Designing a nanobody against translation initiation factor 1A

The target is translation initiation factor 1A, a protein that helps the ribosome begin protein synthesis. The site considered here spans several strands, a helical stretch and neighboring loops, and mixes hydrophobic with charged side chains.

Target sequence: MPEEEPIRVRLPEGKQVLGIVEELLGASRFRVSCKDGHTRICRIPGKFRKRANISVGDIVLVEPWDVESEEKGDILWIYTKTHANWLRQKGYI

Starting nanobody (VHH): QVQLQESGGGLVQAGGSLRLSCAVSGSILSFYAMDWYRQAPGKQRELVASLILGSNTDYADSVKGRFTITRDNAKNTVYLQMNSLKPEDTAVYYCHAERYKGGGSSDTYEYWGQGTQVTVSS

A model of the two together, with the target as the first chain:
Amino acid sequence: MPEEEPIRVRLPEGKQVLGIVEELLGASRFRVSCKDGHTRICRIPGKFRKRANISVGDIVLVEPWDVESEEKGDILWIYTKTHANWLRQKGYI
Amino acid sequence: QVQLQESGGGLVQAGGSLRLSCAVSGSILSFYAMDWYRQAPGKQRELVASLILGSNTDYADSVKGRFTITRDNAKNTVYLQMNSLKPEDTAVYYCHAERYKGGGSSDTYEYWGQGTQVTVSS
């Protein structure tokens, strides 16, 4: 068995897409420039909105909504600087 | 069919340390929240520590500076390091996880472990 595993970075699955936070819009809403070419207004779902720290320039994982999927999404993950650098090095963003 | 299994509980003297583990039968990367709760006899279950959205952590005031939540993505395991334990920390500790349902809904699927007893003697 390996003594330590490599750091696993969460990757997009299904319709999920990586994006870069461009603007904080207030009321837990964010403008995100997504890798698929769409810019979406995104929220942090659930009860944890107040506890999430998110800044302009952060790399995030977005799940587009079923309705208005090119305009709206939910932020499911906020990457650390280290994991964001890994994503860039591997060509995911 | 996600299963959460806690381990690492037991009897410890005040001032001691324990590390709880929560093994997840699937990928912990699929959960936007992984938490530890505890419930002492006769009390309501309370949130102790949360790890949300990849790296954001939060703690109950009563445990700040003493408890640390971490995870090992490769082993699909979440940990709670408990230092400077007090008799007031005596409780059953539960692992809890939430997965977002998707589609623009704010609803989640919730999963609970069976709990592990922590007893701190004076």

Every statement about binding below rests on computed structures and their calculated ranking, with no experiment behind it. Residues are numbered sequentially along each chain, not by an antibody scheme, and CDR1 to CDR3 are the nanobody's binding loops. Each step is made from, and compared with, the best design so far, called the parent.

Step 1. What does L29→F do in the binder's CDR1? Prediction: binding is about unchanged, and the parent stays. Phenylalanine keeps leucine's packing against target R8, R10 and W77 and its backbone hydrogen bond to R10, and adds V9. Binder E98 also meets target F48. These gains may be offset elsewhere: binder D58 loses its salt bridge to target R51, binder G103 loses its bond to target E63, and binder D72 nears the like-charged target E5.

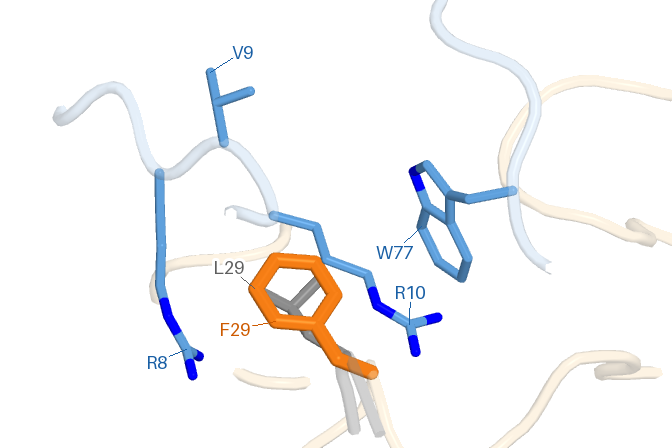
L29→F beside target R8, V9, R10 and W77, with the old side chain gray, the new one orange and target residues blue. Dashes in these pictures mark polar contacts in a single prediction; the text follows the consensus of the predictions, so the two can differ.

Step 2. How does G104→L in CDR3 fare? Prediction: it is disfavored by the calculation. The parent's glycine hydrogen-bonds through its backbone to target R43, whereas the variant cannot be placed reliably on the target. The loop may need glycine's small size or flexibility here.

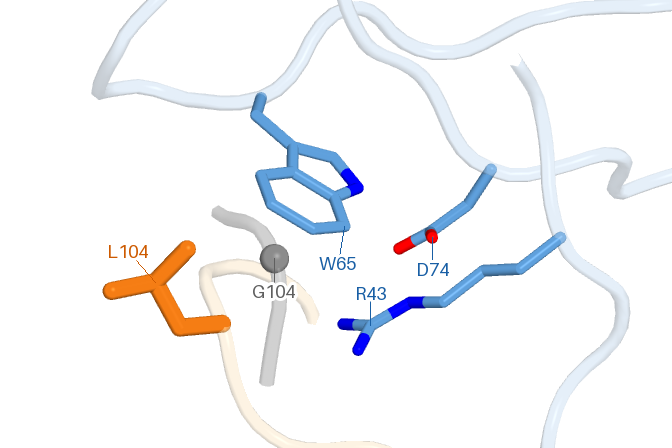
G104→L with target R43, W65 and D74.

Step 3. What happens when CDR3 takes Y100→W, G104→E and S105→D together? Prediction: the variant underperforms in silico. In the parent, binder Y100 lies against target P45, D74 and L76 and hydrogen-bonds to D74, while binder S105 only grazes target R43 and D74. The variant's contacts are uncertain. Losing G104 is a plausible contributor, as in step 2, but the three effects cannot be separated.

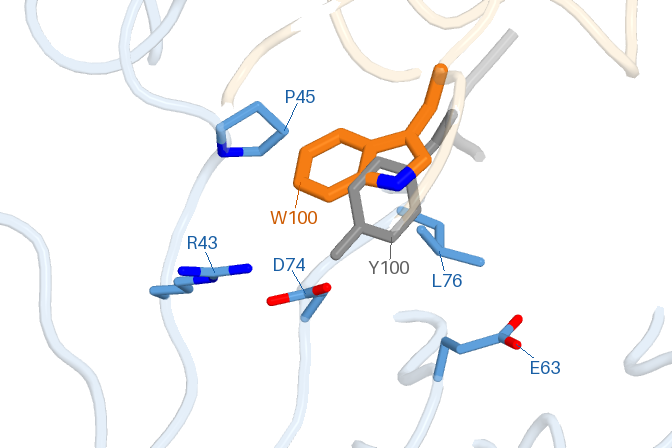
Y100→W with target R43, P45, E63, D74 and L76.

Step 4. What about L53→I in CDR2, with G103→Q and S105→D in CDR3? Prediction: modelled binding is weaker. Binder L53 normally nestles against target I44, L76 and I78 and pairs its backbone with that of I78, while the backbone of binder G103 bonds to target E63. No dependable arrangement emerges for the variant, and no single substitution can be blamed.

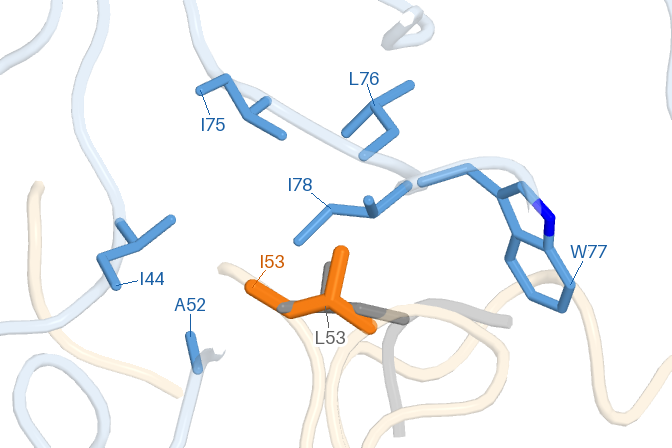
L53→I among target I44, A52, I75, L76, W77 and I78.

Step 5. How does L29→F in CDR1 do alongside Y100→H and G103→N in CDR3? Prediction: the combination is favored by the calculation, and all three carry forward. Binder N103 trades glycine's bond to target E63 for packing and hydrogen bonds with target D66, reaching both side chain and backbone. The backbones of binder N103 and G104 now bond to target D74. Binder H100 keeps only target L76, and binder F29 stays on target R10 and W77. Since L29→F alone was neutral, the CDR3 changes are the likelier source, though neither is isolated.

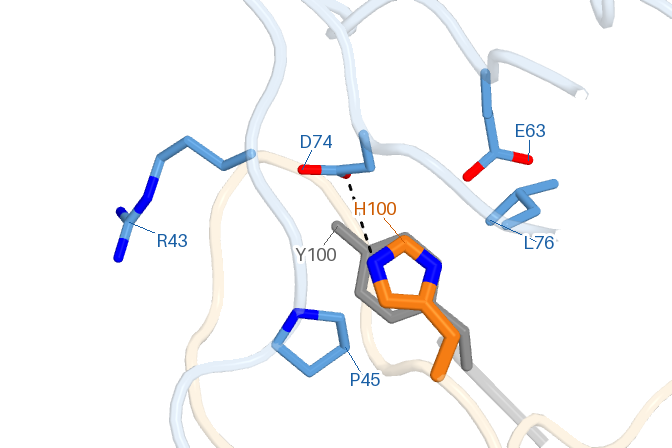
Y100→H with target R43, P45, E63, D74 and L76.

Step 6. What follows from N103→R in CDR3? Prediction: it underperforms in silico, so asparagine stays. Arginine forms a salt bridge with target D66 but gives up asparagine's hydrogen bonds and packing there, along with the backbone bond to target D74. A short, well-fitted polar group appears to be worth more here than an opposite charge.

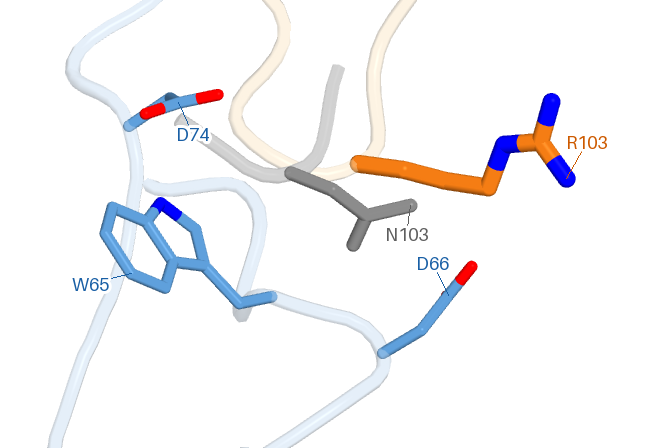
N103→R beside target W65, D66 and D74.

Step 7. What is the effect of E98→I, N103→M and S106→D, all in CDR3? Prediction: computed binding is much weaker. In the parent, binder E98 forms a salt bridge with target K47 and rests on F48, while binder S106 brushes the area around target R43. The variant has no trustworthy placement. Isoleucine cannot form that salt bridge, nor can methionine reproduce asparagine's hydrogen bonds to target D66, so either loss could contribute.

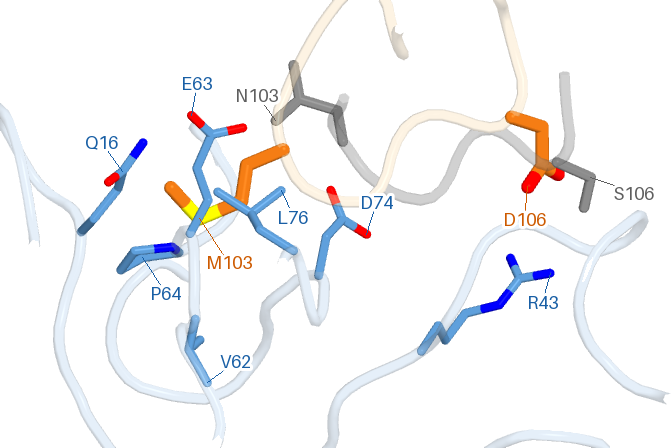
N103→M and S106→D laid onto the parent's pose, with target residues including R43, E63, D74 and L76.

Step 8. How do F29→I and Y32→A in CDR1 fare with D58→W in CDR2? Prediction: they are strongly disfavored by the calculation. The parent's F29 covers target R10 and W77, its Y32 covers target P45, F48 and L76, and its D58 lightly meets target R51. Removing two aromatic rings while adding bulk elsewhere may spoil the fit, but the modelled complex is too uncertain to show how.

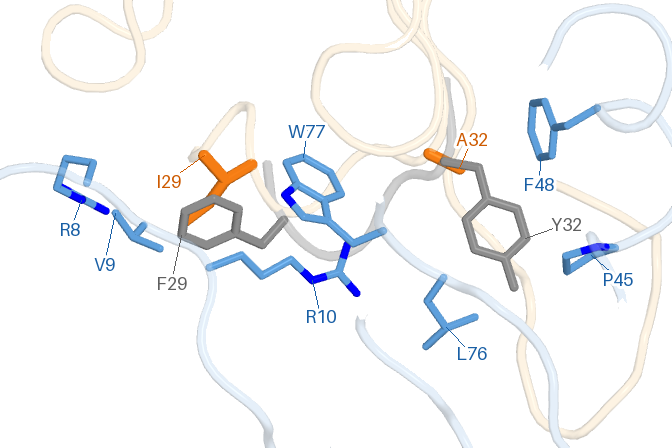
F29→I and Y32→A with target R8, V9, R10, P45, F48, L76 and W77.

Step 9. What does L53→V in CDR2 do alone? Prediction: it underperforms in silico by a wide margin. Leucine sits against target L76 and I78, with a backbone hydrogen bond to I78, whereas the valine variant finds no convincing position. Valine is shorter and branches next to the backbone, which may disturb both interactions. The isoleucine in step 4 shares that branching.

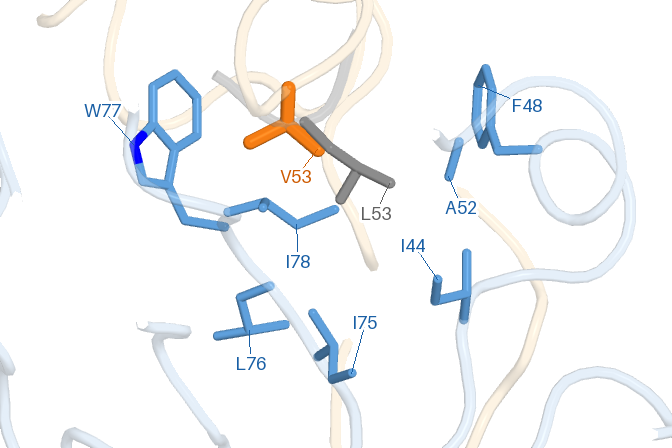
L53→V among target I44, F48, A52, I75, L76, W77 and I78.

Step 10. And I52→P, next door in CDR2? Prediction: expected binding is far weaker. Binder I52 leans on target F48 and R51, and no reliable contacts can be assigned after the substitution. Proline offers less reach, restricts the backbone and removes its amide hydrogen, so it may both lose this packing and displace binder L53.

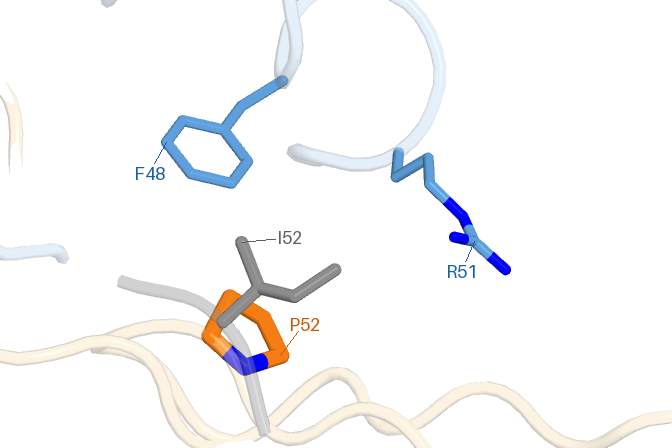
I52→P laid onto the parent's pose, beside target F48 and R51.

Step 11. What comes of S106→D in CDR3 by itself? Prediction: it outperforms the parent in silico and is kept. Serine only skimmed target R43, P45, G46 and K47. Aspartate makes a salt bridge with R43 and a hydrogen bond to the backbone of G46, apparently suiting this basic patch. That suggests the setback in step 7 came from the accompanying substitutions.

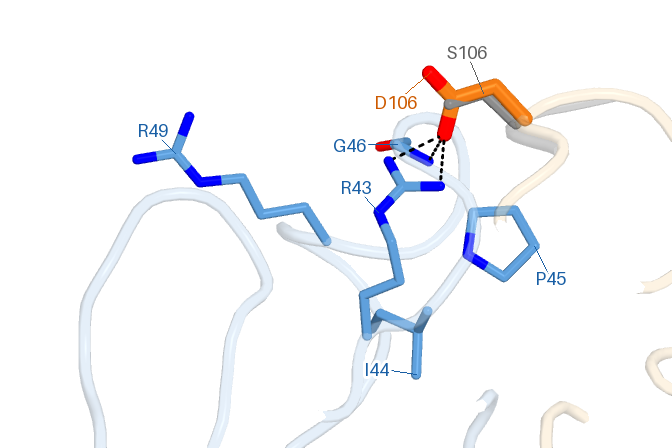
S106→D with target R43, I44, P45, G46 and R49.

Step 12. How does Y32→N in CDR1 compare? Prediction: the calculation rates it about level, and tyrosine stays. Asparagine keeps contact with target F48 and exchanges packing on P45 and L76 for a hydrogen bond to the L76 backbone. That bond and gains elsewhere, including a salt bridge from binder E110 to target K47, may compensate for the missing ring.

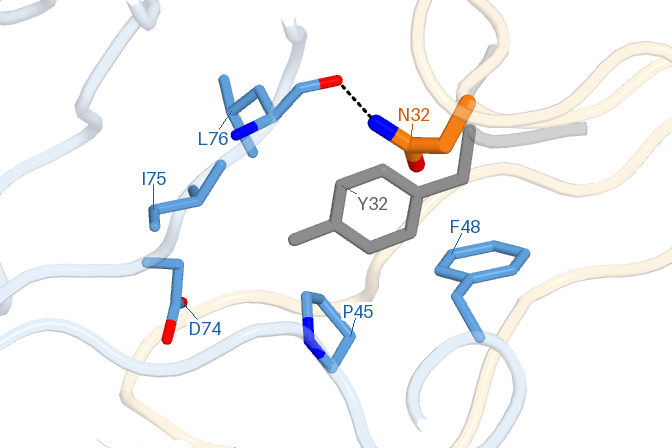
Y32→N with target P45, F48, D74, I75 and L76.

Step 13. What if F31→Y, S50→E and N103→D change all three CDRs at once? Prediction: the set is heavily disfavored by the calculation. In the parent, binder F31 hardly reaches target W77, binder S50 hydrogen-bonds to target R51, and binder N103 engages target D66 and D74. The variant's placement is unresolved. Aspartate beside those two acids could be repelled, though the other substitutions may also matter.

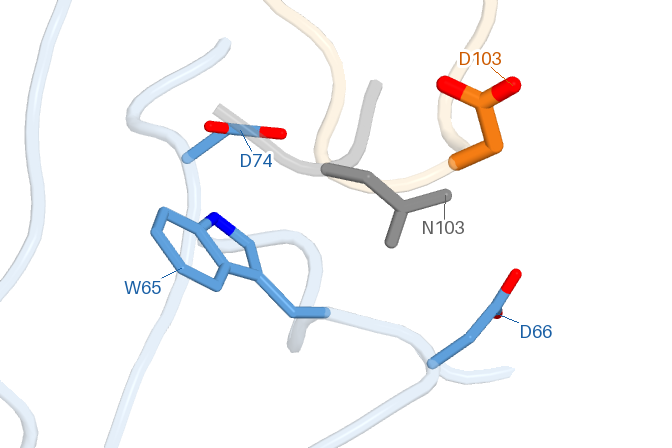
N103→D laid onto the parent's pose, with target W65, D66 and D74.

Step 14. Where does Y32→L in CDR1 leave the design? Prediction: modelled binding is essentially the same, and the parent is retained. Leucine touches target P45, F48 and L76 just as tyrosine does, so an aromatic ring seems unnecessary at this position.

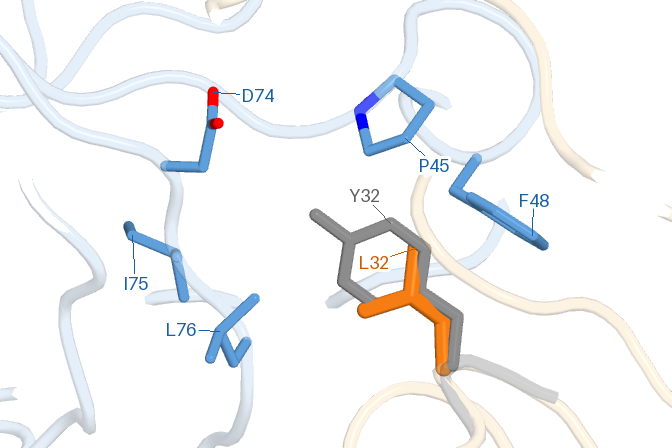
Y32→L with target P45, F48, D74, I75 and L76.

Step 15. What results from Y32→Q in CDR1, S55→P in CDR2 and H100→I in CDR3? Prediction: computed binding is stronger, and all three enter the parent. Binder Q32 retains target F48 and L76 but leaves P45, which binder I100 now covers in place of histidine's contacts with target E63, D74 and L76. Binder P55 replaces serine's hydrogen bond to the target I78 backbone with packing on I78 and T80, and binder L53 gains target F48. Better hydrophobic fit is a reasonable explanation, but the credit cannot be divided.

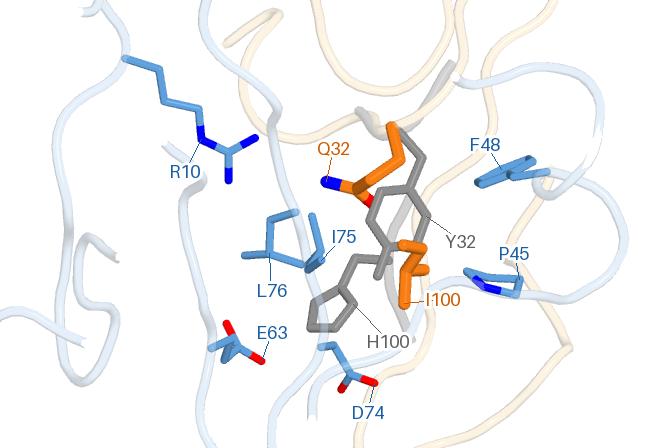
H100→I and Y32→Q with target R10, P45, F48, E63, D74, I75 and L76.

Step 16. What does G102→A do in CDR3? Prediction: it greatly underperforms in silico. Glycine makes only marginal contact with target D74, and alanine has no consistent partner, so direct contacts do not explain so large a change. Neighboring binder N103 does lose its backbone bond to target D74, suggesting that glycine permits a loop shape that alanine hinders.

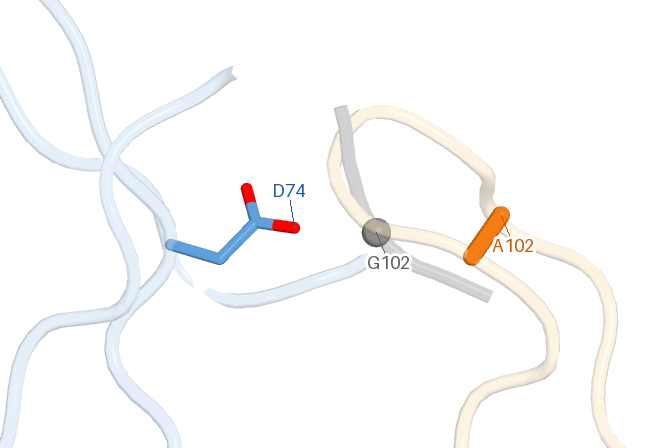
G102→A beside target D74.

Step 17. How does the design respond to I100→A in CDR3? Prediction: the substitution is disfavored by the calculation, and isoleucine stays. Isoleucine presses against target P45, whereas alanine scarcely reaches P45 or L76. New contacts from binder T108 to target F48 and binder E110 to target K47 apparently do not make up for the lost bulk.

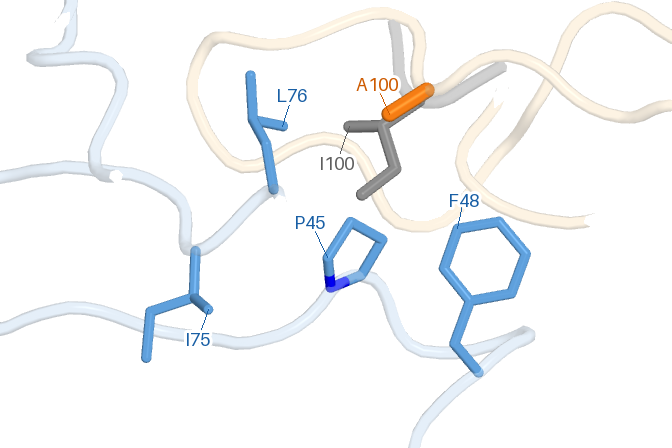
I100→A with target P45, F48, I75 and L76.

Step 18. What happens with Q32→E in CDR1? Prediction: it outperforms the parent in silico and is kept. Glutamate stays against target L76, leaves F48 and forms a salt bridge with R10, although binder D35 loses its bridge to target R51. Glutamine and glutamate are similar in size, so the added charge is the likely advantage.

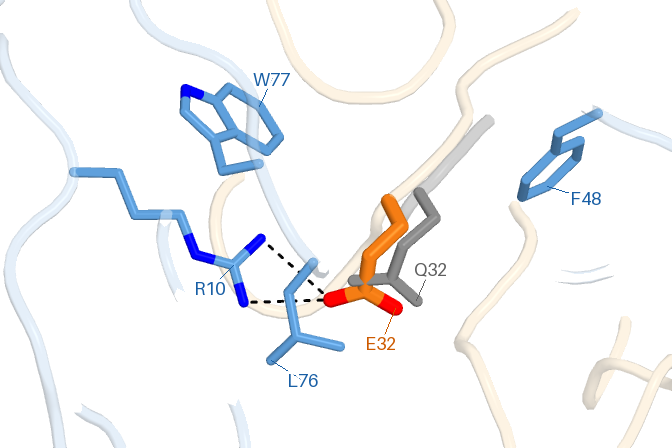
Q32→E with target R10, F48, L76 and W77.

The best design overall comes from step 18, and its predicted binding is much stronger than that of the starting nanobody. It carries L29→F, Y32→E, S55→P, Y100→I, G103→N and S106→D, and its interface is modelled with confidence.

Final sequence: QVQLQESGGGLVQAGGSLRLSCAVSGSIFSFEAMDWYRQAPGKQRELVASLILGPNTDYADSVKGRFTITRDNAKNTVYLQMNSLKPEDTAVYYCHAERIKGNGSDDTYEYWGQGTQVTVSS

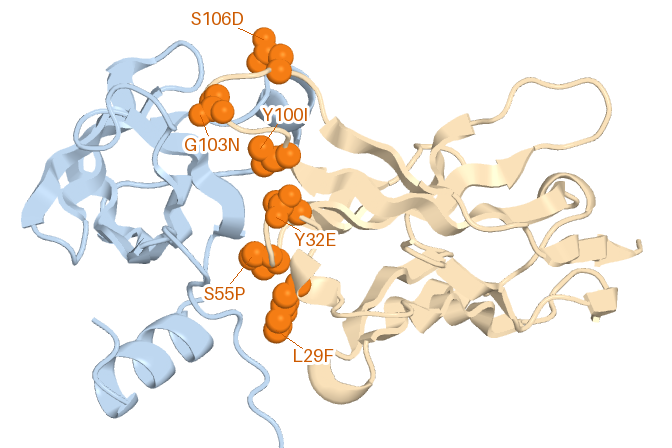
The whole final complex, with the target pale blue, the binder pale orange and side chains that differ from the start as orange spheres.

What does this target want from a binder? At the center, the predictions favor closely fitted nonpolar side chains over target P45, F48, L76 and I78. Binder I52, L53 and I100 supply them, and each fares worse when replaced alone by a smaller residue. Binder P55 extends this surface toward target T80, though its own contribution is untested. At binder position 29, either leucine or phenylalanine serves against target R10 and W77.

Around that center, the predictions favor acids facing the target's basic residues: binder E32 with target R10, and binder D106 with target R43. The final model also pairs binder E98 with target K47 and binder D58 with target R51, though neither is tested alone. Beside the acidic target D66 and D74, the preference is for neutral hydrogen bonding by binder N103 and the adjoining backbone.

The calculations argue against replacing the CDR3 glycines, at least with alanine at 102 or leucine at 104. They also disfavor proline at binder position 52, branching next to the backbone at 53, trimming 100 to alanine, and trading the hydrogen bonds of N103 for an arginine salt bridge.